Client: What stands out at this site on the target, an anti-sigma factor from Actinomycetes?

Consultant: A phenylalanine, whose ring offers a hydrophobic foothold on a helical surface rich in acidic side chains.

Client: Here is the target: MGDPQATNGDLVELSVPASSAYLAVLRTTSAGLGARLGLTLDDIEDLRIAVDEACAMLLPIAQANAHLNCRFQLHDDALEVIVSVAAARTELPARDSFAWTVLSALAGEVYSSIDNGRVTITLRKNRG

And the starting nanobody: QVQLQESGGGLVQAGGSLRLSCAASGRIDSYIEFGWYRQAPGKERELVATIFRRGRTAYADSVRGRFTIARDNAKNTVYLQMNSLNPEDTAVYYCNAGEYGGSRYEREQYWGQGTQVTVSS

Numbering runs sequentially along each chain, without an antibody scheme. How do they meet?

Consultant: That phenylalanine, target F98, lies against binder L47, T50 and A60. Binder F52 covers target I49, V102 and L106, while CDR2 arginines pair with target acids. All structures and effects here come from prediction, and no binding has been measured. The best design so far serves as our reference.

Client: Take these binder replacements together: R to S at position 53, A to R at 58, and G to A at 102.

Consultant: The predicted effect is strongly negative, with no reliable placement. In CDR2, serine cannot reproduce R53's salt bridge to target E45, and arginine may crowd target V102, where A58 fits. The CDR3 glycine only grazes the target, but any of the three could contribute.

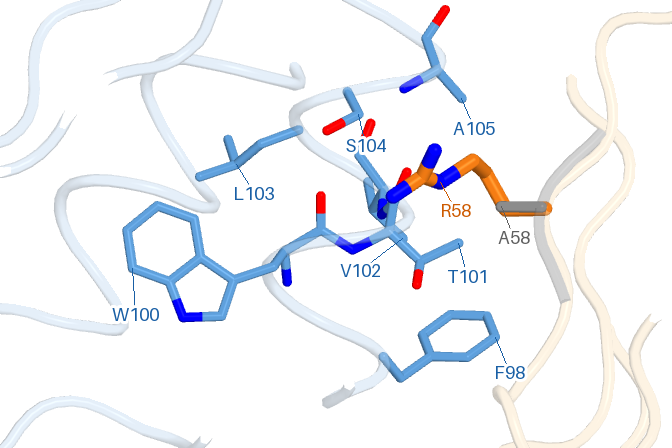
A to R at binder position 58, overlaid on the reference pose near target F98 and V102, with the old side chain gray, the new orange and target residues blue. Each close-up shows one of several predicted models, with close polar atoms joined by dashes; the text follows the consensus of the predictions, so the two can differ.

Client: What about R to G at 54 and Y to D at 105?

Consultant: This variant is expected to enhance affinity and becomes the reference. Position 54 gives up salt bridges to target D42 and D46, and CDR3 position 105 leaves target A56. However, binder Y100 now lies against target R27 and hydrogen-bonds to E45, which may compensate.

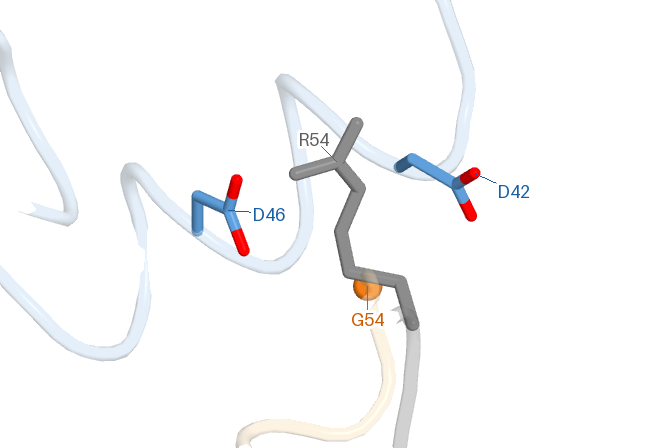
R to G at binder position 54, beside target D42 and D46.

Client: And R to S at 53 with R to E at 56?

Consultant: That is predicted to destabilize the complex severely, leaving its arrangement uncertain. The reference arginines pair with target E45, D43 and D46. Replacing both, and bringing an acid to this acidic patch, plausibly turns attraction into repulsion.

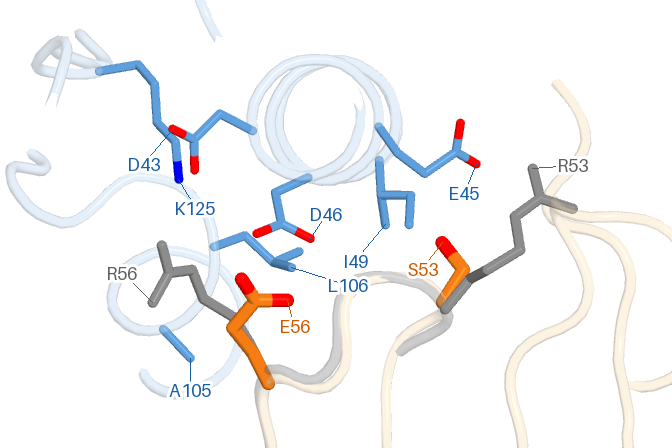
R to S at binder position 53 and R to E at 56, overlaid on the reference pose near target D43, E45 and D46.

Client: Suppose it is R to K at 53, with D to G at 105.

Consultant: The predicted effect is positive, so both carry forward. Lysine rests against target E45 without arginine's salt bridge. Where D105 has no lasting contact, glycine's backbone hydrogen-bonds to target R27. Binder R107 also gains salt bridges to target D52 and E53, while binder R104 loses its own to E53. Glycine's flexibility may help CDR3 resettle.

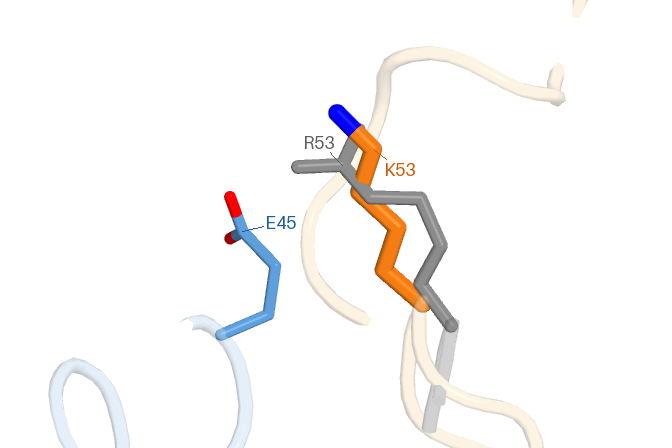
R to K at binder position 53, beside target E45.

Client: How about R to Y at 56 and G to M at 105?

Consultant: It is far inferior by the score, and no trustworthy pose emerges. Tyrosine puts a bulky neutral ring where arginine pairs with target D43 and D46. Methionine may disturb the backbone shape that reaches target R27.

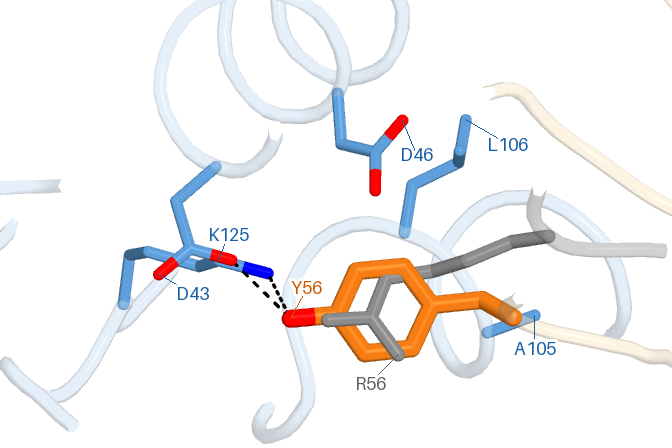
R to Y at binder position 56, near target D43, D46 and A105.

Client: What if R to Y at 56 comes with G to L at 54 and Y to L at 100?

Consultant: Affinity is expected to fall sharply, and the binder's placement is unresolved. Both CDR2 replacements bring hydrophobic bulk near the target's acids. In CDR3, leucine removes the ring lying against target R27, R48 and D52. Their separate costs are unknown.

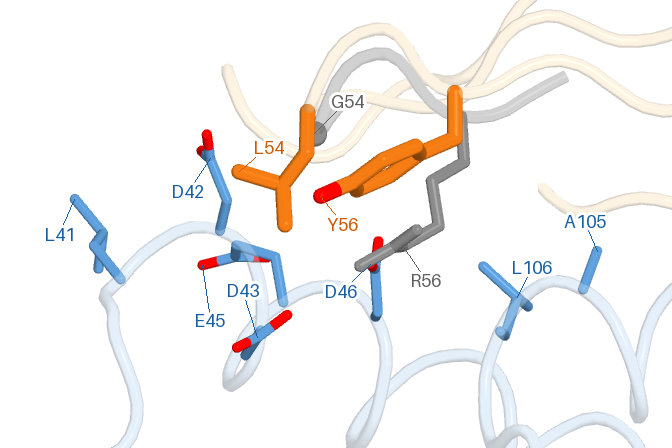
G to L at binder position 54 and R to Y at 56, overlaid on the reference pose near target D42, D43 and D46.

Client: Consider G to F at 54 and R to F at 104.

Consultant: The predicted effect is negative. F54 contacts target D42 and E45 more than glycine does, but a hydrophobic ring is probably a poor partner for carboxylates. F104 only brushes target A21, which arginine rests against, and binder E106 loses its hydrogen bond to target S20.

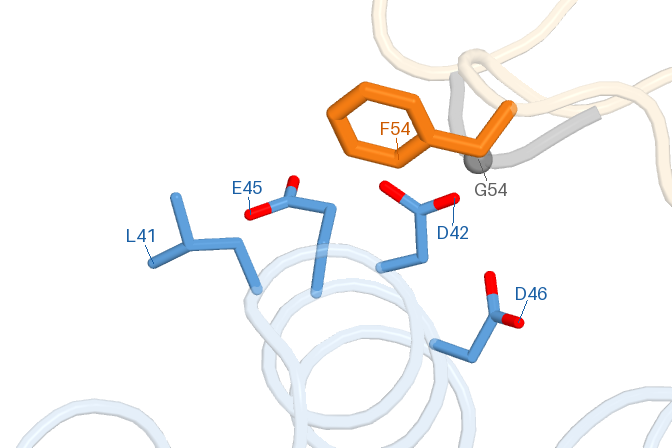
G to F at binder position 54, near target D42, E45 and D46.

Client: And F to N at 52 with E to D at 106?

Consultant: This pair is predicted to destabilize the complex greatly, with no dependable pose. Small, polar asparagine seems ill suited to replace the ring covering target I49, V102 and L106. Aspartate may also be too short for glutamate's hydrogen bonds to target S20 and the A21 backbone.

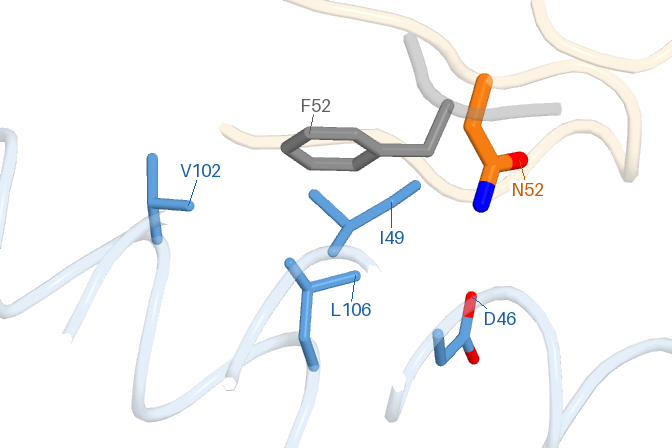
F to N at binder position 52, overlaid on the reference pose near target I49, V102 and L106.

Client: What of I to V at 32 and G to P at 105?

Consultant: The variant is inferior by the score. In CDR1, valine actually sits more firmly on target I49. Proline, though, loses the backbone hydrogen bond to target R27, perhaps because its rigid ring reshapes CDR3. Binder R104 regains its salt bridge to target E53, apparently without making up the difference.

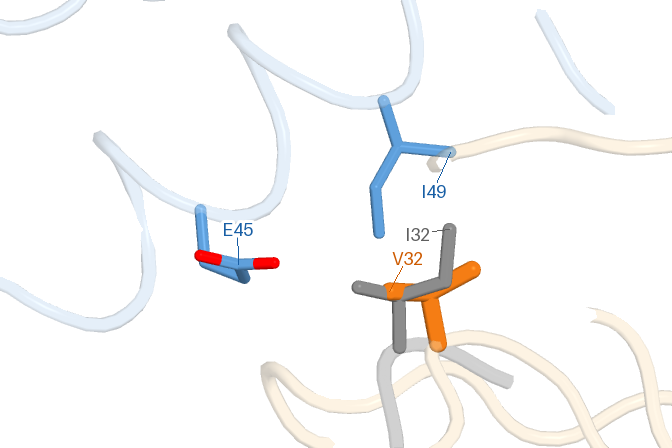
I to V at binder position 32, beside target E45 and I49.

Client: Now R to G at 56, Y to W at 100, and R to E at 104.

Consultant: These are expected to enhance affinity, giving a new reference. Tryptophan keeps tyrosine's contacts with target R27, R48 and D52, adds I49, and hydrogen-bonds to E45. E104 drops arginine's contact with target A21. G56 gives up the salt bridges to target D43 and D46, so they are dispensable here, and it removes a positive charge near target K125. The larger ring is a plausible source of the gain, though it is not isolated.

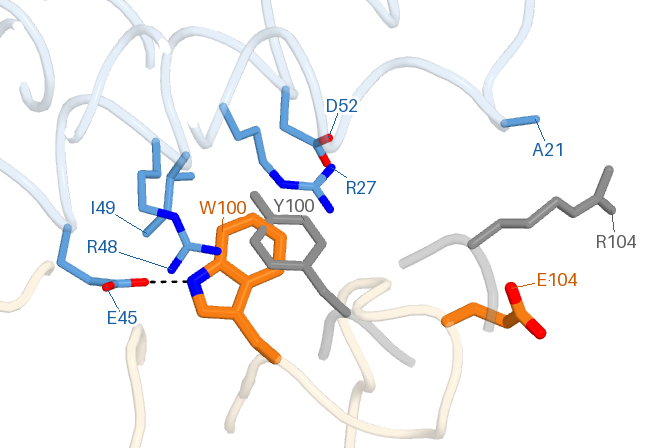
Y to W at binder position 100 and R to E at 104, near target A21, R27, E45, R48, I49 and D52.

Client: What happens with Y to F at 31 and G to S at 101?

Consultant: They are expected to reduce affinity. Neither loop position touches the target consistently, before or after, so contacts do not explain this.

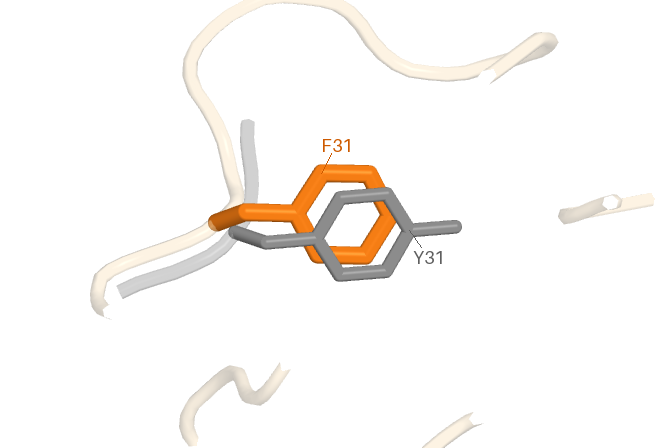
Y to F at binder position 31, with no target residue close enough to draw.

Client: And I to M at 32 with Y to L at 59?

Consultant: The predicted effect is heavily negative. Methionine loses isoleucine's contacts with target E45 and I49, while CDR2 position 59 still only skims target F98 and T101. Binder W100 shifts, losing target R27 and its hydrogen bond to E45, and binder E33 approaches the like-charged target D46. A branched side chain at 32 may help hold this arrangement.

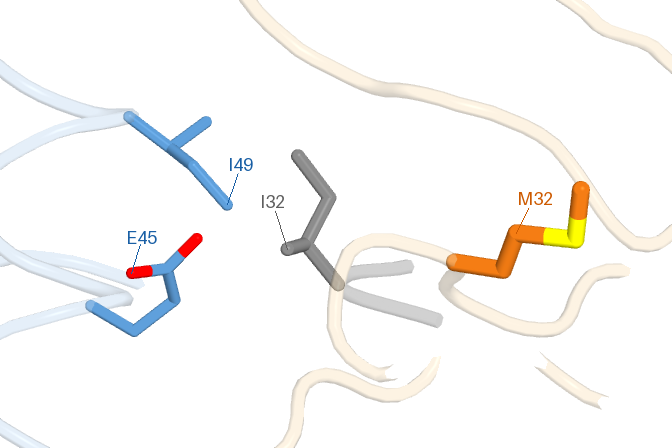
I to M at binder position 32, beside target E45 and I49.

Client: How does Y to H at 59 fare with R to L at 107?

Consultant: It is far inferior by the score, with no convincing pose. Leucine cannot make arginine's salt bridges to target D52 and E53, a likely cost. Y59 is peripheral, but both replacements of it accompany large losses, so it may support the binder's fold.

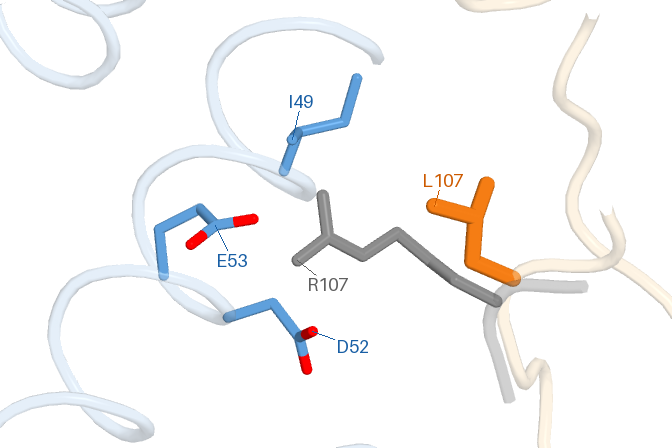
R to L at binder position 107, near target I49, D52 and E53.

Client: What about S to G at 103 and Q to H at 109?

Consultant: They are predicted to stabilize the complex, and both join the reference. Neither CDR3 position holds a contact before or after, but binder E104 gains a backbone hydrogen bond to target R27. The neighboring glycine may let the loop turn more easily.

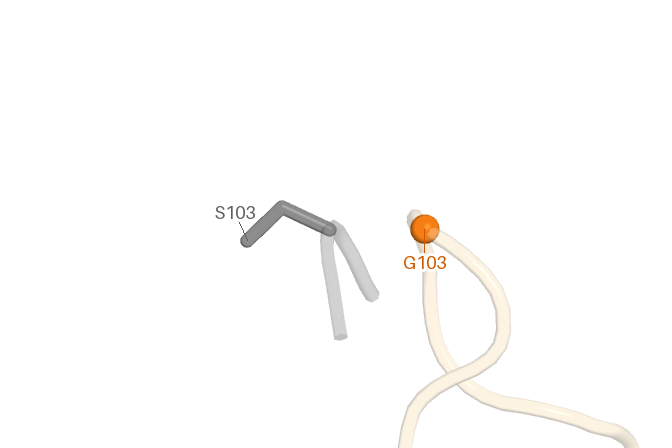
S to G at binder position 103, with no target residue close enough to draw.

Client: And A to I at 58 with G to N at 105?

Consultant: Expect a large reduction in affinity. Isoleucine keeps alanine's contacts with target F98, T101 and V102 and adds A105, but binder F52 loses target V102, suggesting crowding. Asparagine also loses glycine's backbone hydrogen bond to target R27.

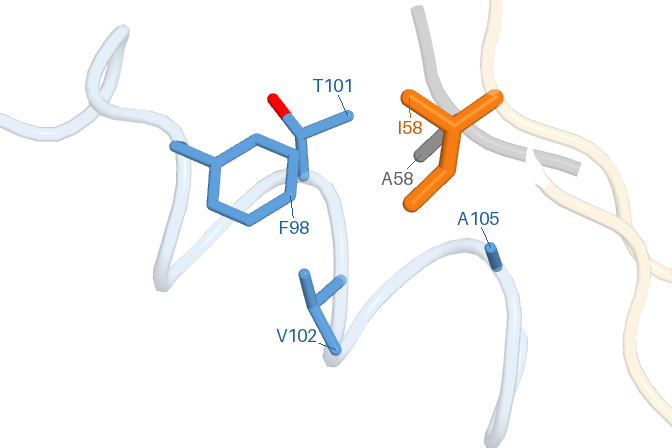
A to I at binder position 58, near target F98, T101, V102 and A105.

Client: Which design comes out best?

Consultant: The one that gains G103 and H109 while retaining K53, G54, G56, W100, E104 and G105. It is far superior to the start by the score, with a confidently predicted interface.

Its sequence is: QVQLQESGGGLVQAGGSLRLSCAASGRIDSYIEFGWYRQAPGKERELVATIFKGGGTAYADSVRGRFTIARDNAKNTVYLQMNSLNPEDTAVYYCNAGEWGGGEGEREHYWGQGTQVTVSS

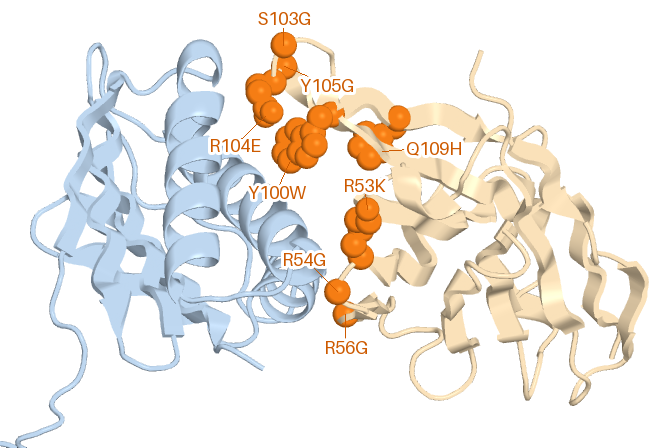
The final complex, with the target pale blue, the binder pale orange and side chains differing from the start as orange spheres.

Client: So what does this target want?

Consultant: The predictions favor aromatic rings at two binder positions: F52 over target I49, V102, A105 and L106, and W100 across target R27, E45, R48, I49 and D52. Binder I32 supplies a branched side chain against target I49, while L47 and the small A58 and A60 meet target F98.

They also favor selective use of charge: binder R107 with target D52 and E53, binder E104 with target R48, and binder K53 alongside target D42 and E45. Glycines at binder 54 and 105 allow backbone hydrogen bonds to target D46 and R27, respectively.

They disfavor hydrophobic bulk at binder 54 or 56, an acid at 56, larger side chains at 58, and giving up the positive charge at 53 or 107, the ring at 52 or the glycine at 105. Because these replacements come in combinations, each preference remains an inference.